# Editing a nanobody against DnaC

The target is the DNA replication protein DnaC from Betaproteobacteria: MMNNLTIEKLMQLKMPGMAAEFERQLATPSASDVPFEHRIRSLVDHELTLRDNRRLQLLLRKAALPQNASLENVDYRTVRGLDKSLFLSLGTLDWIRHHNNLVITGPTGTGKSWLACALAQQACREGLACHFIRVPDLIESFVVARGTASFVNRIRLLGKYDLLILDDWGIDSFNKRAQSDLLELIEHRFESSSVLITSQIPMTSWHATFDNKTVADALMDRIVHSSYQIQLSGESMRKSKAPGGKRSKREEKD

The starting nanobody, numbered sequentially along its chain: QVQLVESGGGLVQPGGSLRLSCAASGFTFSKEAMNWVRQPPGKGLEWVSGINWRGSYKTYADSVEGRFTIIRDNDKKMVYLQMTSLKTEDTAVYYCARYNFKRNQIEFDHEGQGTQVTVSS

Modelled complex:
Amino acid sequence: MMNNLTIEKLMQLKMPGMAAEFERQLATPSASDVPFEHRIRSLVDHELTLRDNRRLQLLLRKAALPQNASLENVDYRTVRGLDKSLFLSLGTLDWIRHHNNLVITGPTGTGKSWLACALAQQACREGLACHFIRVPDLIESFVVARGTASFVNRIRLLGKYDLLILDDWGIDSFNKRAQSDLLELIEHRFESSSVLITSQIPMTSWHATFDNKTVADALMDRIVHSSYQIQLSGESMRKSKAPGGKRSKREEKD
Amino acid sequence: QVQLVESGGGLVQPGGSLRLSCAASGFTFSKEAMNWVRQPPGKGLEWVSGINWRGSYKTYADSVEGRFTIIRDNDKKMVYLQMTSLKTEDTAVYYCARYNFKRNQIEFDHEGQGTQVTVSS
Repeated sequence: MMNNLTIEKLMQLKMPGMAAEFERQLATPSASDVPFEHRIRSLVDHELTLRDNRRLQLLLRKAALPQNASLENVDYRTVRGLDKSLFLSLGTLDWIRHHNNLVITGPTGTGKSWLACALAQQACREGLACHFIRVPDLIESFVVARGTASFVNRIRLLGKYDLLILDDWGIDSFNKRAQSDLLELIEHRFESSSVLITSQIPMTSWHATFDNKTVADALMDRIVHSSYQIQLSGESMRKSKAPGGKRSKREEKD
Repeated sequence: QVQLVESGGGLVQPGGSLRLSCAASGFTFSKEAMNWVRQPPGKGLEWVSGINWRGSYKTYADSVEGRFTIIRDNDKKMVYLQMTSLKTEDTAVYYCARYNFKRNQIEFDHEGQGTQVTVSS
């Protein structure tokens, strides 16, 4: 009777984790054998765990990760140019807290987006706001935002993520408006947040995706400033998995 | 001034255990990932283990996984390496280190003198 009122008050105080643990303790006859101080600790710990889980779920939802990838499952045994020491250091996420950038290049099928998602999942677990978007979809979202007079708000929203993953950079040439919009985004985030860019094209080829050399130079300067680079290779793995395929001895690519 | 002071090394037989300690000062310890690196006789630095700023993400080199445990205490500004099942290959000078996230490279800042671990029968 009085316990139902306590549960209702906990819910009114927005403490459903404490309420659920209190209800569980009431339903467990042996719970009274535990010292009172430990029972109170369990109530508080359960509420904190529930809040941490809710925050994590919100961060993961906003991150919009296309793959369920984790750092614990990274394949270091496959020869694909992945430096284990470097990638383990990136897994501490100190580079995000220092607003450094990361560029992952390599052929399709080498795991670029998977590695990006693994880092973002870890960042979400550590309470960092992440967002994953394919560059073609990002550019289209700028077109829509300009058509609805919301471009400034779109830039501001994207500027609030601690880590912004731009997937498939340079898959298509950028038109003039897209180049300007990308520059605006990168400048807004410069030295205040981190960008992770995946691309099938080596960075030395990125200028060809622009028709304005001045915009290309400005973008590259901001991206490369305090950036780390991973260059993956992997063509031989794709060929070895196909029925009847042959592995190339000279190179690995998507 | 950044200071890292390693201790707890010594001579131990194979299969034995040691606990290394590192006292940190001169920087905001609770905001930095910490690492143990080692230098075997006649070789370069080798990464051993890392721990993120709040201790929620721990990593180990393949050669030590399952035998070593990294621990941090942010209140005391300490990082530890609990070593068990020691092998002769573990003989090295052990340093604690921060990552140095320079513009185009990541290095280890090992500012202490290190602590010698010798494993021999």

Every structure and binding outcome here is a prediction from a modelled interface, not a measurement.

(1) Glu32→Arg reverses the charge of a binder residue that sits beside the target's negatively charged Asp94. With this edit in place, the binder is predicted to underperform the starting design, which remains the current lead. The mutant has no reliable placement on DnaC, so the contacts cannot tell us why an apparently sensible charge swap does not help.

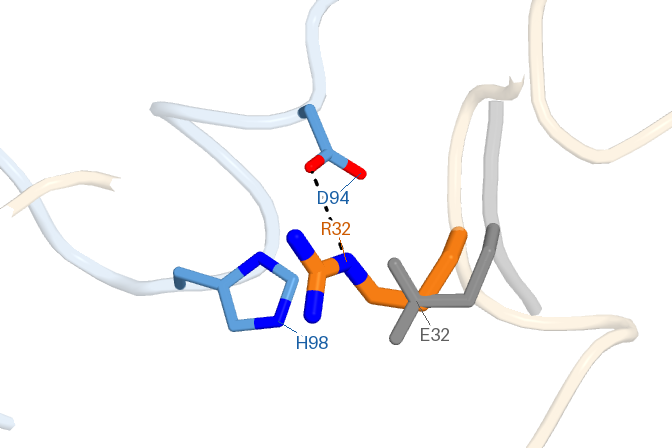
Glu32→Arg near Asp94 and His98, with the old side chain gray, the new one orange and target residues blue. The close-ups each come from a single predicted structure, whose polar contacts are dashed; some don't hold up in repeat predictions, and the text doesn't count them.

(2) Tyr57→Asn removes a binder ring that lies against target Leu71, Gly91, Thr92 and Gln122. Introduced into the current lead, it produces a loss in predicted binding. The model settles on no clear binding mode, and I suspect a short amide cannot cover the same surface.

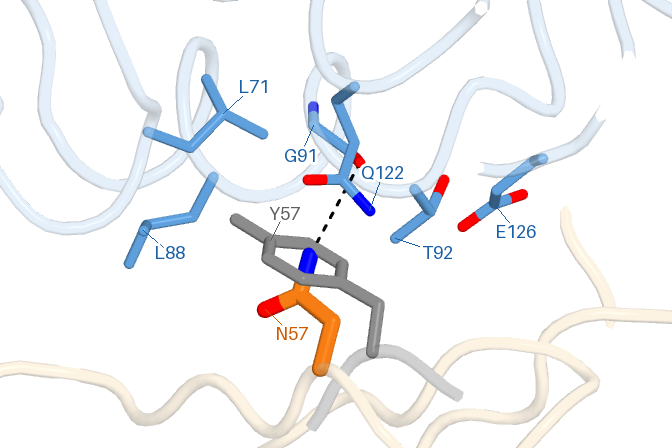
Tyr57→Asn with target Leu71, Gly91, Thr92 and Gln122.

(3) Tyr57→Thr puts a small, branched side chain in place of that same ring on the target's Leu71 and Thr92 patch. With threonine, the binder is expected to grip DnaC less well. Its placement is again uncertain, but both replacements suggest that this patch needs tyrosine's reach and flat face.

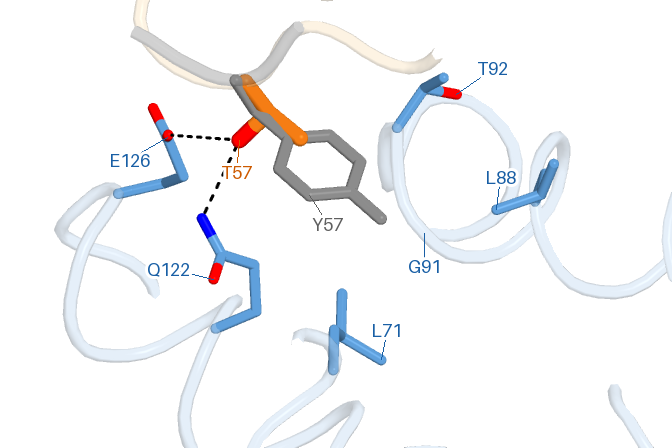
Tyr57→Thr with target Leu71, Gly91, Thr92 and Gln122.

(4) Phe101→Ile changes a binder residue that nestles against target Asp94, Trp95 and Tyr228 and makes a backbone hydrogen bond to Tyr228. The mutant is computed to underperform the current lead. No dependable complex emerges. Hydrophobicity alone is probably insufficient beside these aromatic target residues, where the ring's shape may matter.

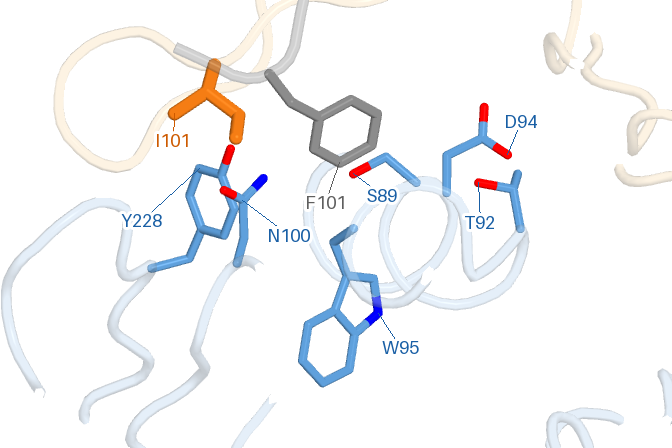
Phe101→Ile, laid onto the earlier pose, with target Asp94, Trp95 and Tyr228.

(5) Asn52→Tyr enlarges a binder residue that touches target Thr92 and hydrogen-bonds to Glu126. This edit produces a loss in modelled binding. The mutant cannot be placed with confidence, plausibly because a ring is too bulky for the space asparagine occupies.

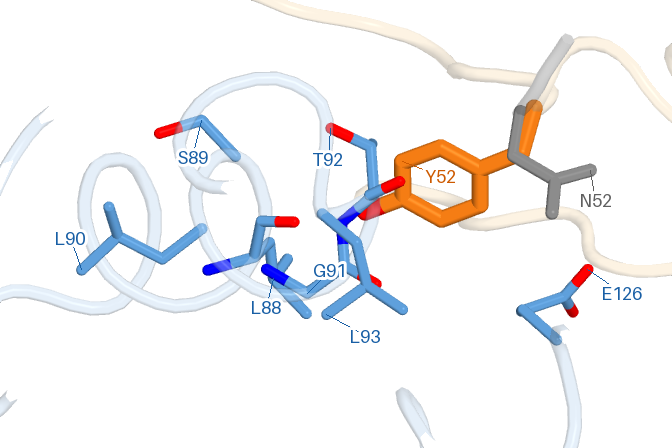
Asn52→Tyr, laid onto the earlier pose, with target Thr92, Leu93 and Glu126.

(6) Ser56→Asn replaces a binder hydroxyl that hydrogen-bonds to target Glu126. With asparagine, the predicted grip is about the same, and the edit is not kept. Asn56 only grazes target Gln122, Arg125 and Glu126. Binder Trp53 gains a hydrogen bond to Glu126 while binder Arg54 loses its salt bridge to it, so the changes may roughly cancel.

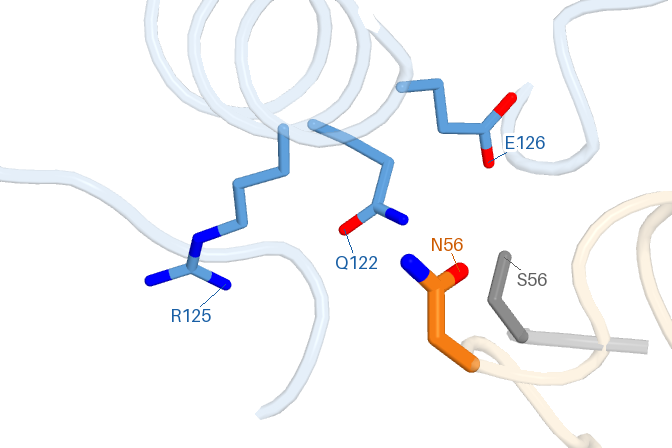
Ser56→Asn with target Gln122, Arg125 and Glu126.

(7) Thr59→Tyr adds bulk where the binder rests on target Leu88. With tyrosine in place, the binder is predicted to fall behind the current lead. There is no trustworthy pose to inspect, though a contact already made by threonine may leave little room for a ring.

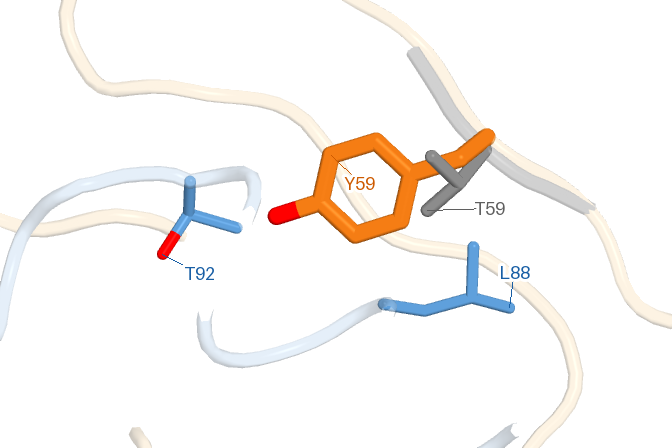
Thr59→Tyr, laid onto the earlier pose, with target Leu88 and Thr92.

(8) Ile106→Asn makes a binder side chain polar where it meets target Leu86, Ser89 and Tyr228. The edit produces a gain in predicted binding, and this mutant becomes the current lead. Asn106 itself makes no lasting contact. The nanobody shifts, bringing its Tyr99 against target Tyr228, while its Ala33 and Tyr99 leave target Thr92. The gain may come from this reseating, but the contacts do not clearly explain it.

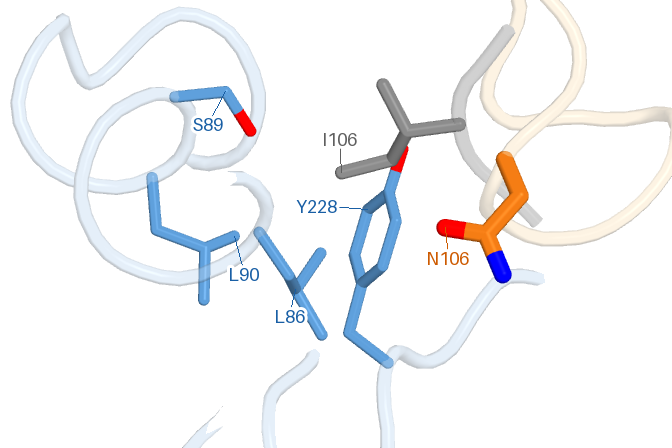
Ile106→Asn with target Leu86, Ser89 and Tyr228.

(9) Asn52→Thr swaps the binder amide that contacts target Thr92 and Glu126 for a hydroxyl and a methyl group. With it, the binder is expected to grip better, and the edit is carried forward. Thr52 keeps the Thr92 contact and the Glu126 hydrogen bond, and adds packing against target Leu93 and Glu126. The pose moves again: binder Lys31 gains a backbone hydrogen bond to target Arg97, and binder Trp53 gains backbone-mediated bonds with Glu126. In exchange, binder Glu32 loses a hydrogen bond to target His98, binder Ala33 its packing against target Asp94, and binder Arg54 its salt bridge to Glu126. My reading is that compact threonine lets this loop settle more closely around the target's Glu126.

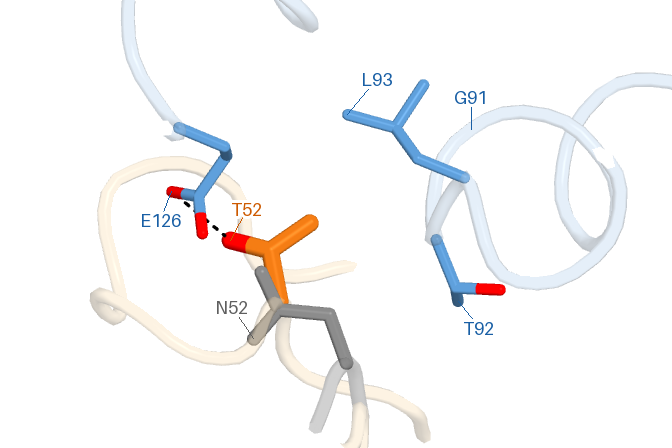
Asn52→Thr with target Thr92, Leu93 and Glu126.

(10) Gln105→Lys adds a positive charge at a binder position with no persistent target contact. With lysine in place, the binder is predicted to match the current lead, so glutamine stays. Lys105 leans on target Tyr228, but that contact apparently adds little, perhaps because it means ordering a flexible side chain.

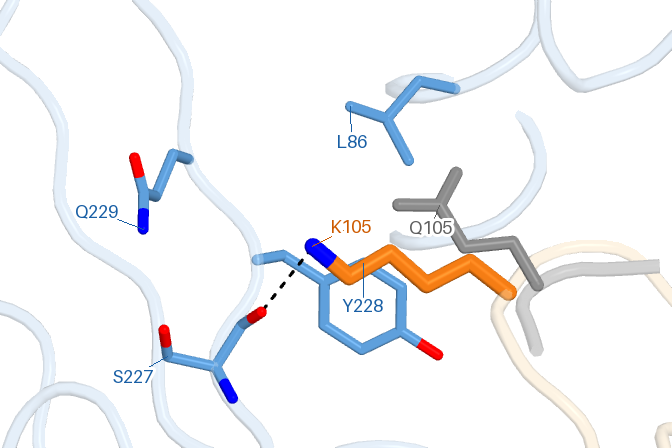
Gln105→Lys with target Ser227, Tyr228 and Gln229.

(11) Ser56→Glu replaces a binder serine that now hydrogen-bonds to target Gln122 and Glu126, with a backbone bond to Glu126 as well. Introduced into the current lead, it produces a loss in computed binding. Glu56 lies against target Arg125 and Glu126, but only backbone hydrogen bonds now link it to Gln122 and Glu126. Losing the hydroxyl's bonds is the likely cost, and bringing two acids together may add to it.

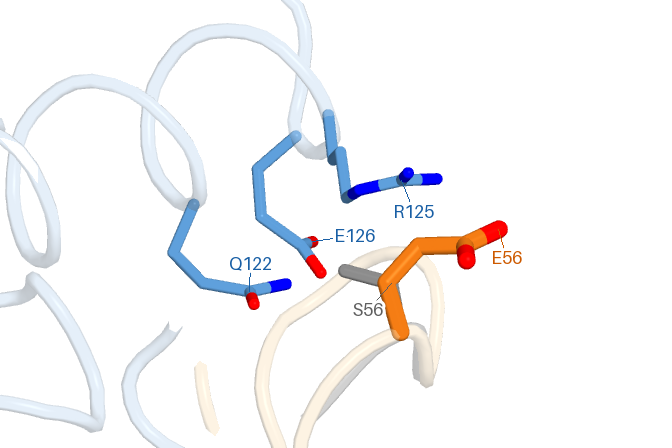
Ser56→Glu with target Gln122, Arg125 and Glu126.

(12) Trp53→Asn takes away a binder indole that spans target Leu93, Arg97, Glu126 and Leu128, at a position with backbone-mediated bonds to Glu126. With this edit, the predicted grip is far worse. The model finds no convincing arrangement, probably because asparagine cannot replace the broad nonpolar cover over the leucines and the arginine's stalk.

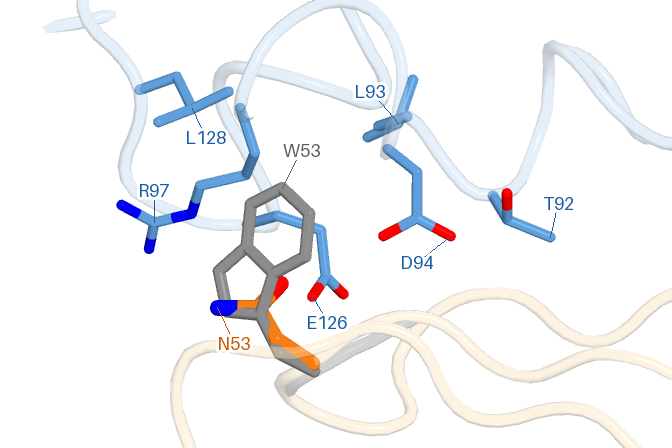
Trp53→Asn, laid onto the earlier pose, with target Leu93, Arg97, Glu126 and Leu128.

(13) Ser56→Lys puts a long, positive side chain where the binder hydrogen-bonds to target Gln122 and Glu126. The mutant is predicted to underperform the current lead by a wide margin, and its pose is unresolved. Both charges fare poorly here, whereas asparagine is tolerated in the starting design, so size and hydrogen-bond geometry seem to matter more than complementing Glu126's charge.

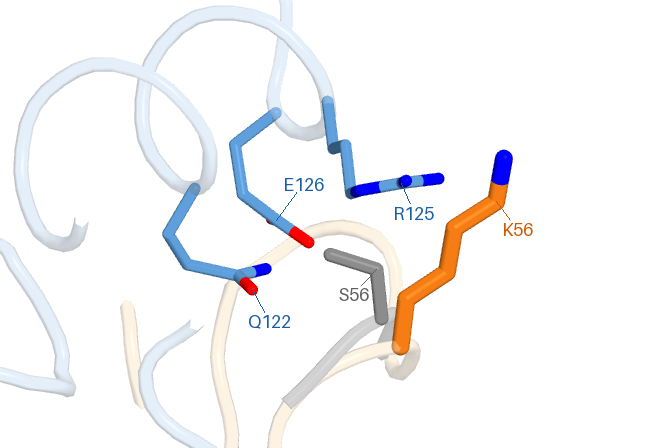
Ser56→Lys, laid onto the earlier pose, with target Gln122, Arg125 and Glu126.

(14) Glu32→Arg returns, now alongside Thr52 and Asn106, with the binder's glutamate still close to target Asp94. In this background it produces a gain in predicted binding and joins the current lead. Arg32 forms a salt bridge with Asp94 and touches target His98, while binder Ala33 regains target Thr92. Turning repulsion into attraction is the likely benefit, though it seems to depend on how the nanobody is seated.

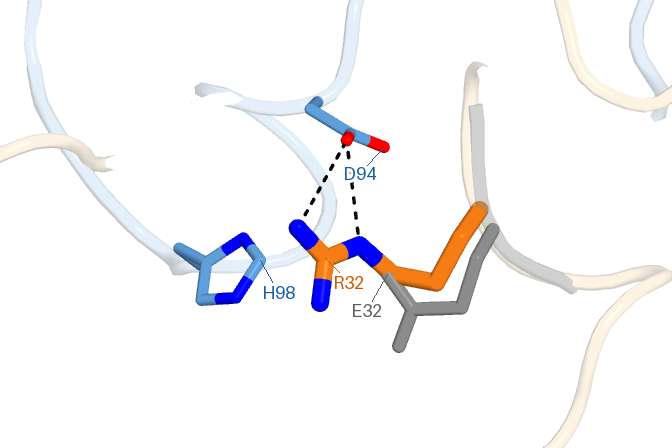
Glu32→Arg with target Asp94 and His98.

(15) Asn106→Ile restores the original binder residue where asparagine has no stable target partner. With isoleucine, the binder is expected to grip better, and this mutant becomes the current lead. Ile106 meets target Tyr228, to which binder Lys102 gains a backbone hydrogen bond. Binder Tyr99 and Phe101 pick up target Thr92 and Ser89 respectively, while binder Thr52 lets go of target Leu93. Since asparagine is favored in the starting background, the value of this hydrophobic contact appears to depend on binder positions 32 and 52.

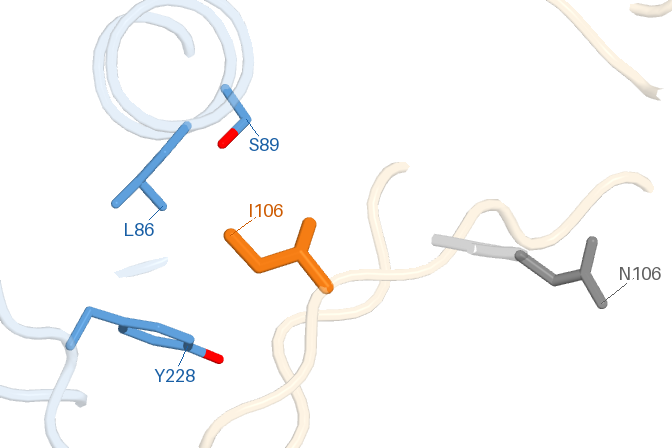
Asn106→Ile, with the old binder laid onto the new pose, beside target Leu86, Ser89 and Tyr228.

(16) Thr52→Phe places a ring where the binder touches target Thr92 and hydrogen-bonds to Glu126. With it in place, the binder is computed to fall far below the current lead. No reliable complex results. As with tyrosine here, crowding is the probable cause, and phenylalanine also lacks a hydrogen-bonding side chain.

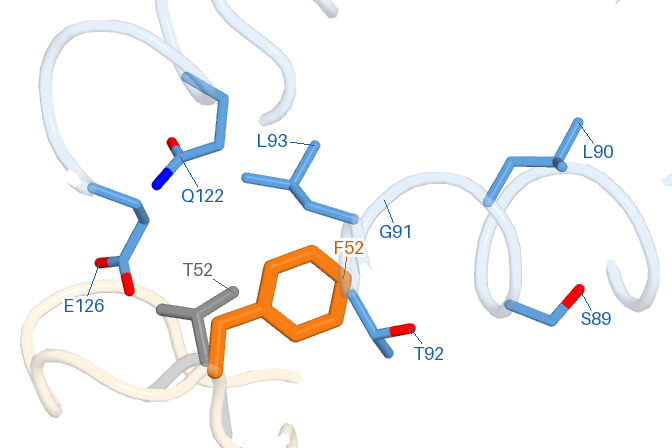
Thr52→Phe, laid onto the earlier pose, with target Thr92, Leu93 and Glu126.

The best design overall is mutant 15: QVQLVESGGGLVQPGGSLRLSCAASGFTFSKRAMNWVRQPPGKGLEWVSGITWRGSYKTYADSVEGRFTIIRDNDKKMVYLQMTSLKTEDTAVYYCARYNFKRNQIEFDHEGQGTQVTVSS

It differs from the start only by Glu32→Arg and Asn52→Thr, yet is predicted to bind far better, with a confidently modelled interface. Mutant 1 differs from it only at position 52, which suggests that Thr52 is what lets Arg32 help.

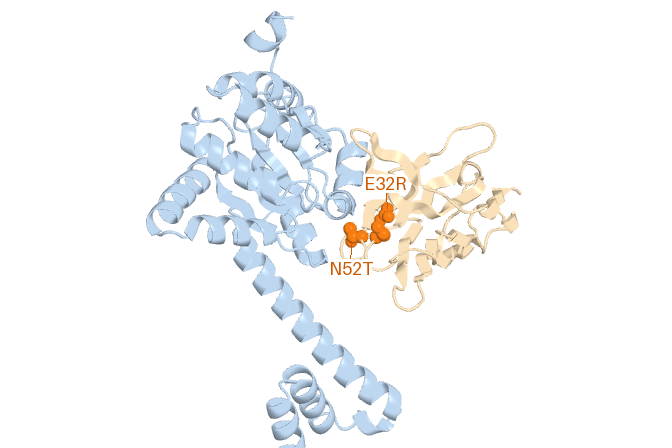
The final complex, with the target pale blue, the binder pale orange, and binder Arg32 and Thr52 as orange spheres.

The predictions favor a binder with aromatic side chains covering the target: Trp53 over DnaC's Leu93, Arg97 and Leu128, Tyr57 over its Leu71 and Gly91, and Phe101 against its Trp95 and Tyr228. Around target Glu126 they favor small hydroxyl-bearing residues, binder Thr52 and Ser56, and against target Leu88 the compact binder Thr59. With Thr52 present, they also favor binder Arg32 opposite target Asp94 and, with both, binder Ile106 on target Tyr228. They disfavor shrinking the aromatics, adding rings at binder positions 52 or 59, and placing long charged side chains at 56. Preferences at binder positions 32 and 106 reverse with the background, so such edits deserve another look once the pose has moved.